Scientist: Which surface of the target, an ADF-H domain-containing protein from Eumetazoa, does this 71-residue minibinder cover?

The target sequence is MSQGVKICDVDPELVKNAKKFRLRKEKTNAALIMKIDVEKQVIKEDELHEDISIDDLRDELPEHLPSYVLFSYCYKHDDGRVSYPLCFIFISPQGCKPELQMMYAGSKLNLIKELDATKIFELRSLEELTEDWLKSKLAFFR

The starting design is SDDEEYMGFFEREAKKIKTANQAFQLYKQFLKFLKENGMKYLFPELRRVLLKVLGDDIKKLSKAQIDFINQ

The predicted pose of the binder on its target:
């Protein structure tokens, strides 16, 4: 498969911390927020939240900048099972600076590969980031 | 304009690339981005910028790649 041309490098520290995040044992909703350092063209960790609801995550994210998020969702299924799907979420709001939109869109696949992420979701507006939306996307993986 | 910023970014990234094949792959990535965002009207300008950056290096592309560009 074509790899596409790498626009941004991934900070090795981010890769290390994302692996730790993936292997975490805590039973909470959690988010690892990532951003591009535009001048260095490097994807790096922005913030780590060990216990954050998806609503609070939405409040933490910039309304007019793209974001990459790993979200560990504490998913209580209808049958009583609890699972912790790891969700990679790319948010690319309308009104972002065009170069920034392209930089994030063009770096997404390399980042996904470096993080070994498997559940990939995209949003065009921050207000769409809701628990109902996430559950609907995860239903496809059942 | 936003259109000029999209083209400027592509040109800058394409100039960093050492091979014609990699420049072609970047062109395909940007075409996909423009198509997904409802900006097919920019395809001719993206092609023009690619050809400007490649210059004589277009001779290093395969016939299939050249045909793709000329679509």
């Amino acid at each position: 498969m074509s790899q596409g041309v790498k626009i941004c490098d991934v900070d090795p520290e981010l890769v290390k911390n994302a692996k730790k995040f993936r292997l975490r044992k805590e039973k909470t909703n959690a988010a690892l927020i990532m951003k591009i350092d535009v001048e260095k063209q490097v994807i790096k960790e922005d913030e780590l939240h060990e216990d954050i609801s998806i609503d609070d995550l939405r409040d933490e994210l910039p309304e007019h900048l793209p974001s990459y998020v790993l979200f560990s969702y504490c998913y209580k299924h209808d049958d009583g099972r609890v699972s912790y799907p790891l969700c990679f979420i790319f948010i690319s709001p309308q009104g972002c600076k065009p170069e920034l939109q392209m930089m994030y869109a063009g770096s997404k696949l390399n980042l996904i590969k470096e993080l070994d992420a498997t559940k990939i979701f995209e949003l065009r507006s921050l207000e769409e980031l809701t628990e109902d939306w996430l559950k609907s996307k995860l239903a496809f993986f059942r | 304009s936003d259109d000029e910023e999209y083209m400027g970014f592509f040109e800058r990234e394409a100039k960093k690339i050492k091979t014609a094949n990699q420049a072609f792959q970047l062109y395909k990535q940007f075409l996909k981005f423009l198509k997904e965002n409802g900006m097919k009207y920019l395809f001719p300008e993206l092609r023009r910028v690619l050809l400007k950056v490649l210059g004589d290096d277009i001779k290093k592309l395969s016939k299939a790649q050249i045909d793709f560009i000329n679509q």

Colleague: It covers a largely hydrophobic patch, formed by the target helix bearing Pro98, Met102 and Met103 and a loop bearing Val5 and Ile7. Target Gln41, Glu99, Gln101 and Arg124 offer polar partners. All structures and binding effects here are computed, not measured.

Scientist: Does R12E+K16M weaken or strengthen binding?

Colleague: It weakens predicted binding. On the binder's first helix, Arg12 forms a salt bridge with target Glu99, and Lys16 hydrogen-bonds to target Gln41. The variant has no reliable placement, but glutamate would plausibly repel Glu99, and methionine cannot donate that hydrogen bond.

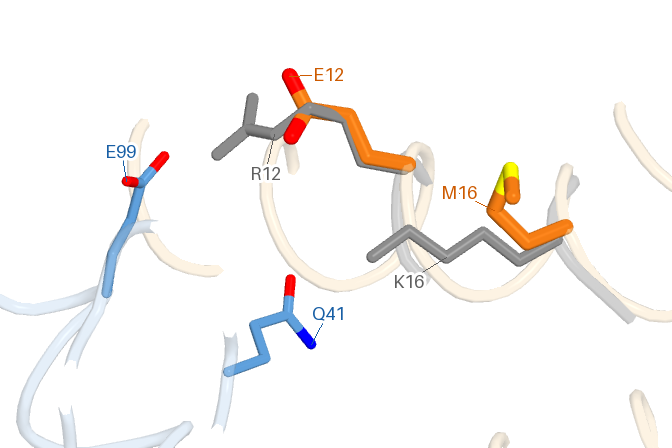
R12E+K16M is overlaid on the earlier pose, with old side chains gray, new ones orange, and target Gln41 and Glu99 blue. In every panel, a dashed line is a polar contact in that particular model; the text counts only contacts that most of the models share.

Scientist: Is the binder weaker or stronger with F9N+Q25S?

Colleague: Weaker, as modelled. Binder Phe9 nestles among target Ile7, Glu99, Met102 and Met103, while binder Gln25 only grazes target Ser2 and Val5. The new contacts are uncertain. Small, polar asparagine probably replaces the ring poorly, though the swaps aren't separated.

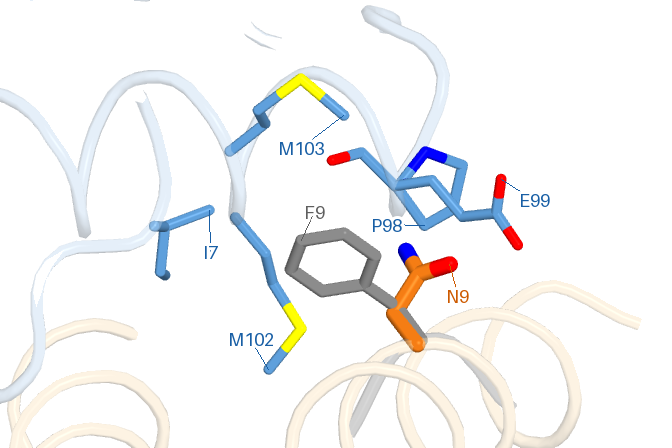
F9N is overlaid on the earlier pose beside target Ile7, Met102 and Met103.

Scientist: What does R12H+F33I do to affinity?

Colleague: It lowers predicted affinity, leaving no dependable pose. Histidine is shorter than binder Arg12 and mostly neutral, so the bridge to target Glu99 probably goes. On the binder's second helix, isoleucine may not span target Gln101, Met102 and Ala105 as Phe33 does.

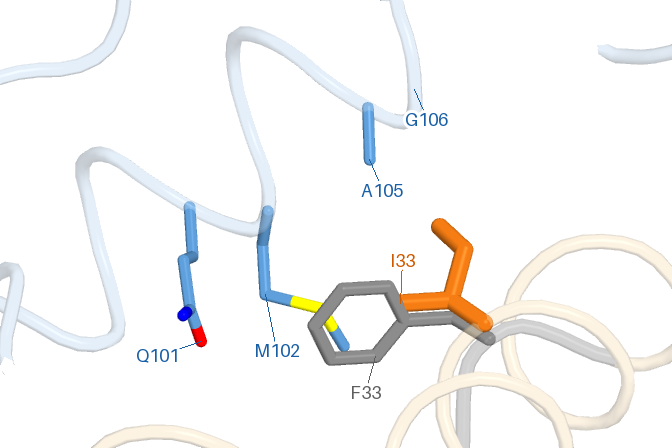
F33I is shown with target Gln101, Met102 and Ala105.

Scientist: Does it bind better with E5N+F9I?

Colleague: No, it is predicted to bind worse. Binder Glu5 rests against target Pro98, a helical turn from binder Phe9. Isoleucine keeps position 9 hydrophobic, so shape may matter too, but with paired swaps and an unresolved pose, that is tentative.

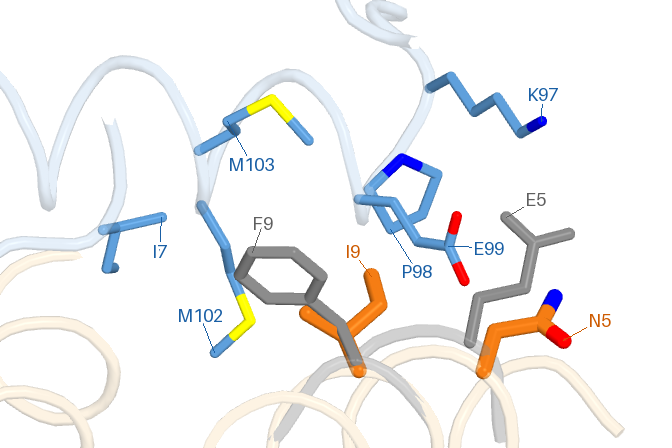
E5N+F9I is overlaid on the earlier pose near target Pro98 and Met102.

Scientist: Does Y6N+R12H make a better, worse or equivalent binder?

Colleague: A worse one, by prediction. Binder Tyr6 covers target Pro98 and Met102 and hydrogen-bonds to Gln101. The variant's placement is unclear, but asparagine offers much less packing surface, and histidine again puts the bridge to target Glu99 at risk.

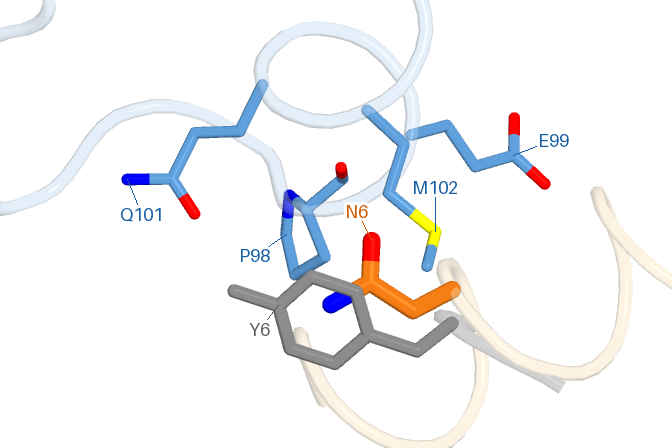
Y6N is overlaid on the earlier pose beside target Pro98, Gln101 and Met102.

Scientist: Is D2E+E13N expected to increase affinity?

Colleague: No, a decrease is expected. Binder Asp2 touches target Pro98, and binder Glu13 hydrogen-bonds to target Gln41. The shorter asparagine might not reach its partner, though there is no trustworthy pose to confirm that.

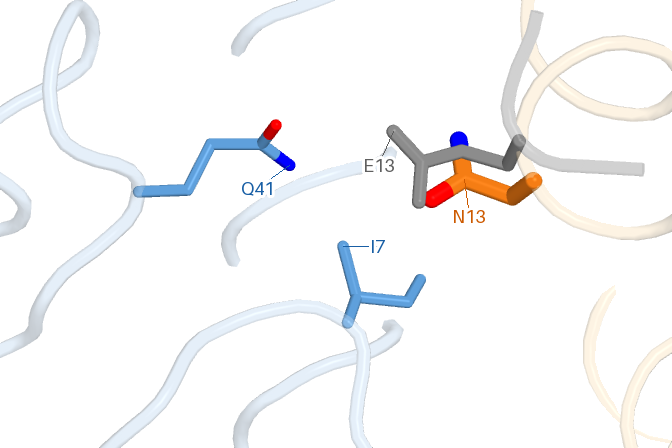
E13N is shown with target Ile7 and Gln41.

Scientist: Does Y6W+F30Q weaken or strengthen binding?

Colleague: It weakens computed binding. Binder Tyr6 and Phe30 both lean on target Met102, and their replacements can't be placed with confidence. Tryptophan may crowd the site, while glutamine would bring a polar amide to a nonpolar contact.

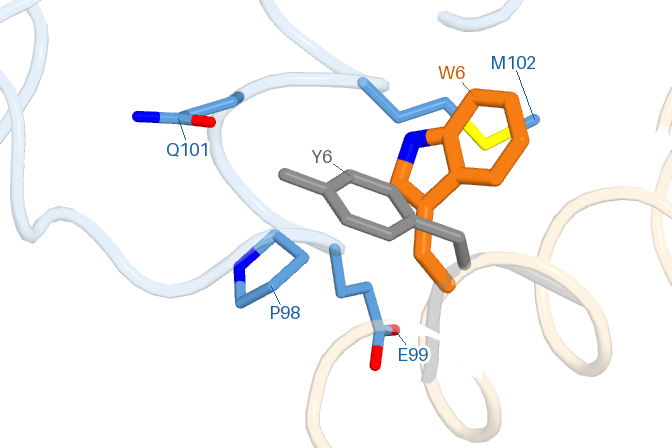
Y6W is shown with target Pro98, Gln101 and Met102.

Scientist: Weaker or stronger with E5R+F33H?

Colleague: Weaker in the prediction, with no settled pose. Arginine reverses the binder's charge beside target Pro98, and histidine offers target Met102 and Ala105 a smaller, more polar ring than binder Phe33. Either could be responsible.

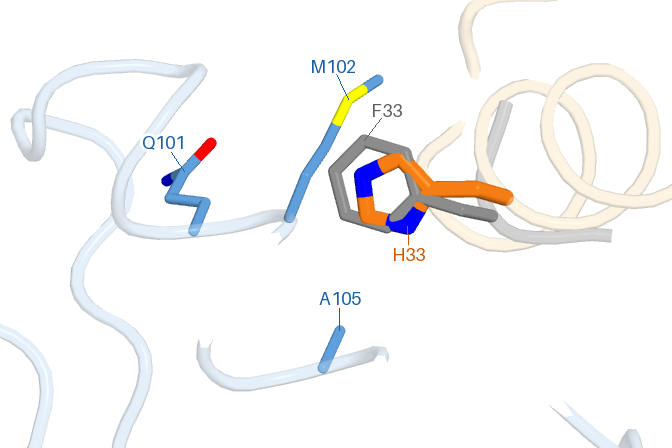
F33H is shown with target Gln101, Met102 and Ala105.

Scientist: What does D2I+F30E do to affinity?

Colleague: It lowers modelled affinity. Isoleucine replaces the binder aspartate touching target Pro98, and glutamate replaces a ring against target Met102. The new arrangement is uncertain, but burying a charge there would probably be costly. The starting design remains the current lead.

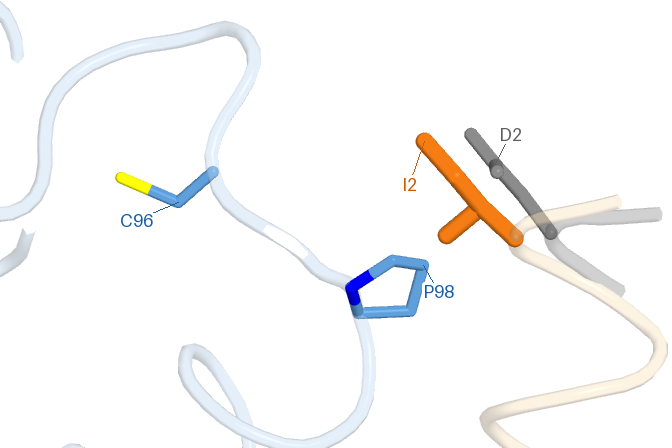
D2I is overlaid on the earlier pose near target Cys96 and Pro98.

Scientist: Does it bind better with I17M+N21D?

Colleague: Yes, predicted binding improves, and this becomes the current lead. In the binder's loop, Met17 lies against target Val5 as isoleucine did, while binder position 21 has no steady target contact before or after. Target Ile7 gains contact with binder Leu26 and loses it with binder Phe9. These shifts don't clearly explain the gain.

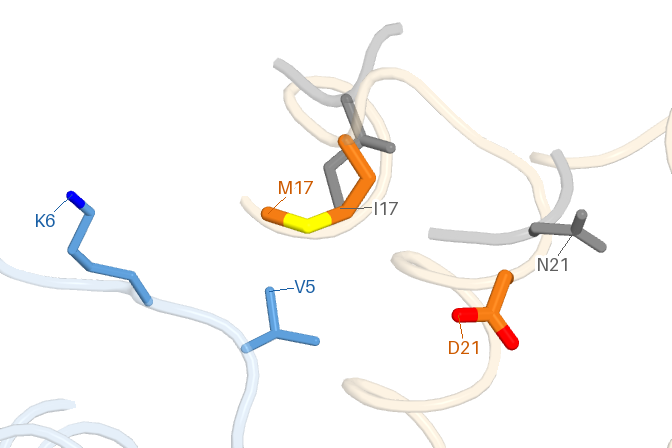
I17M+N21D is shown with target Val5 and Lys6.

Scientist: Is F9Y+F33H better, worse or equivalent on that lead?

Colleague: Far worse, as predicted, with no credible placement. Binder Phe9 and Phe33 flank target Met102, with Phe9 also reaching target Glu99 and Met103. Both swaps keep a ring but add polarity, which this patch may tolerate poorly.

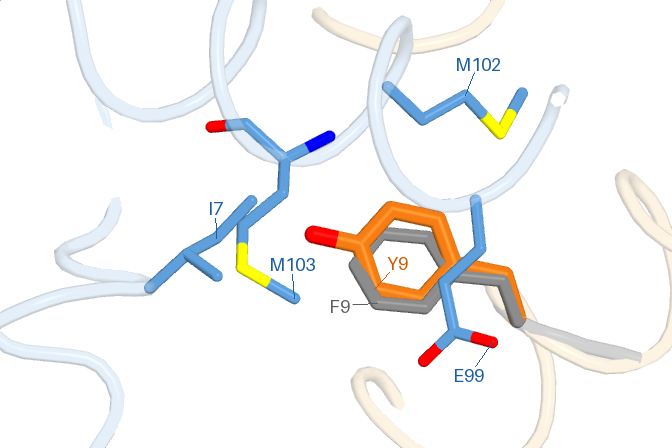
F9Y is overlaid on the earlier pose beside target Glu99, Met102 and Met103.

Scientist: Is E13K+L26G expected to increase affinity?

Colleague: No, a large decrease is expected. In the current lead, Glu13 only brushes target Ile7 and Gln41, whereas binder Leu26 sits against target Val5 and Ile7. No clear pose emerges. Glycine removes that side chain and may loosen the helix, though the charge reversal could contribute.

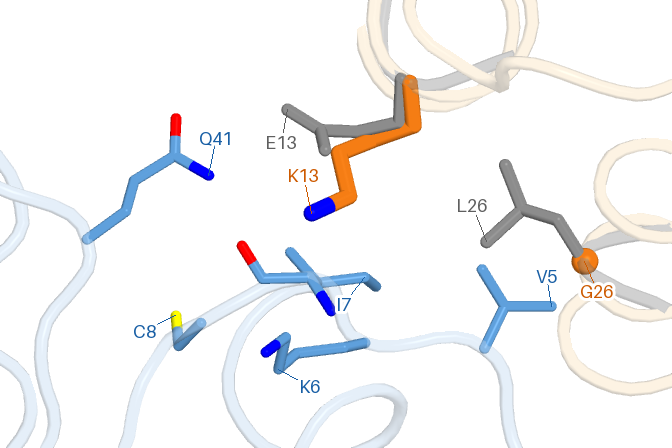
E13K+L26G is overlaid on the earlier pose near target Val5, Ile7 and Gln41.

Scientist: Does E5D+L26I+Q29L weaken or strengthen binding?

Colleague: It greatly strengthens predicted binding, and all three swaps carry forward. Binder Asp5 keeps the contact with target Pro98, and binder Ile26 keeps target Val5 but loses Ile7. Binder position 29 trades hydrogen bonds to the backbone of target Val5 and Gly106 for leucine packing against Ile7 and Gly106. Burying nonpolar surface may pay better than bonds that compete with water, but this step doesn't isolate Leu29.

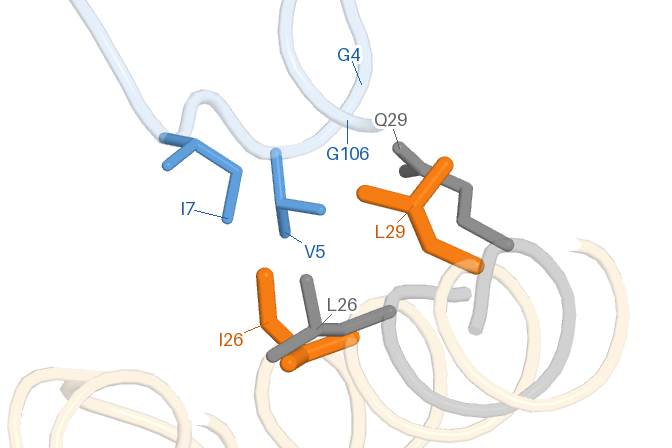
L26I+Q29L is shown with target Val5, Ile7 and Gly106.

Scientist: Weaker or stronger with D2M+K16S+I26E?

Colleague: Much weaker, as computed, and the new contacts are unresolved. Binder Asp2, Lys16 and Ile26 meet target Pro98, Gln41 and Val5, respectively. Serine may be too short for lysine's hydrogen bond, and glutamate would put a charge against a greasy valine.

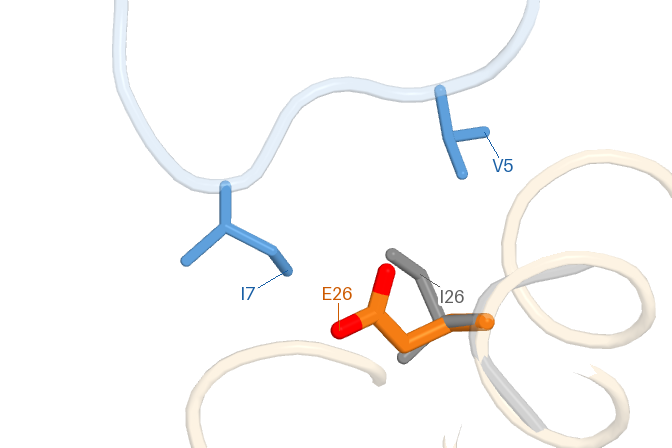
I26E is overlaid on the earlier pose beside target Val5 and Ile7.

Scientist: What does Y6F+Q25A do to affinity?

Colleague: It raises predicted affinity greatly, giving a new current lead. Binder Phe6 still covers target Pro98 and Met102 but lacks the hydroxyl that bonded to Gln101. Binder Ala25 touches target Val5, as glutamine did. Elsewhere, binder Leu29 gains target Met102 and binder Met39 gains target Pro98, while binder Asp5 leaves that proline and binder Lys16 loses its bond to target Gln41. Broader hydrophobic packing may outweigh the lost bonds, and alanine may steady the helix.

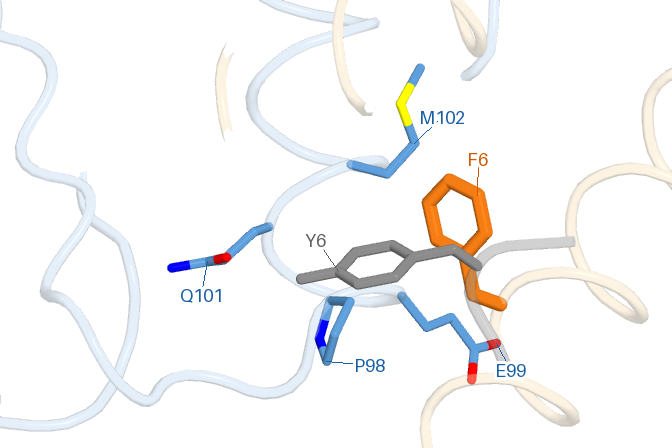
Y6F is shown with target Pro98, Gln101 and Met102.

Scientist: Does it bind better with F6W+L29N?

Colleague: No, it is predicted to bind far worse, without a convincing pose. Tryptophan may again be too bulky by target Pro98 and Met102, and asparagine would bring a polar group where binder Leu29 meets target Ile7, Met102 and Gly106.

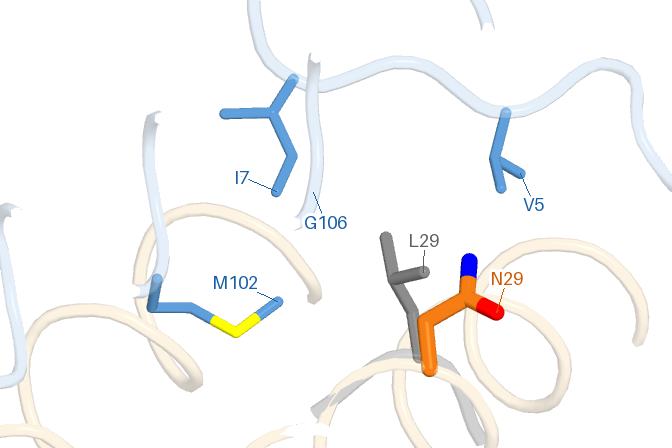
L29N is overlaid on the earlier pose beside target Ile7, Met102 and Gly106.

Scientist: Which design comes out best overall?

Colleague: The one carrying E5D+Y6F+I17M+N21D+Q25A+L26I+Q29L. It is predicted to bind far better than the start, with a confidently modelled interface.

Its sequence is SDDEDFMGFFEREAKKMKTADQAFAIYKLFLKFLKENGMKYLFPELRRVLLKVLGDDIKKLSKAQIDFINQ

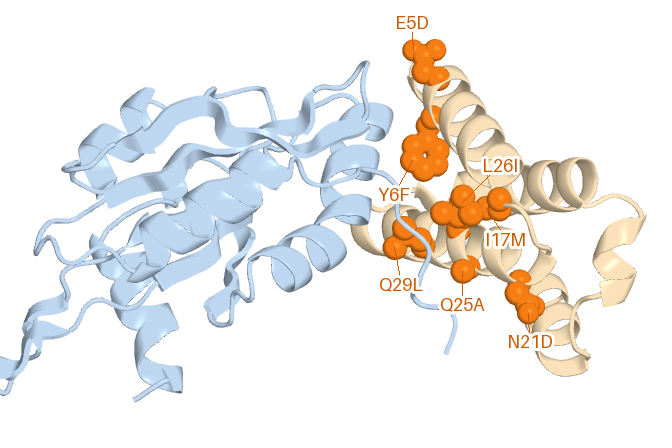
The whole final complex shows the target in pale blue and the binder in pale orange, with side chains changed from the start as orange spheres.

Scientist: So what does this target want from a binder?

Colleague: The predictions favor a hydrophobic cluster around target Met102, made of binder phenylalanines at 6, 9, 30 and 33 and leucine at 29. They also favor nonpolar cover for target Val5 from binder Met17, Ala25 and Ile26. At the rim, binder Arg12, Glu13 and Asn37 keep polar links to target Glu99, Gln41 and Arg124, respectively. Binder Asp5 ends up near the like charge of target Glu99, a possible liability.

Since the swaps come in groups, each position's preference is an inference. Still, the predictions disfavor designs that add polarity to the cluster, put tryptophan at binder position 6 or isoleucine at 9 or 33, place glycine or glutamate at 26, or give up Arg12's salt bridge.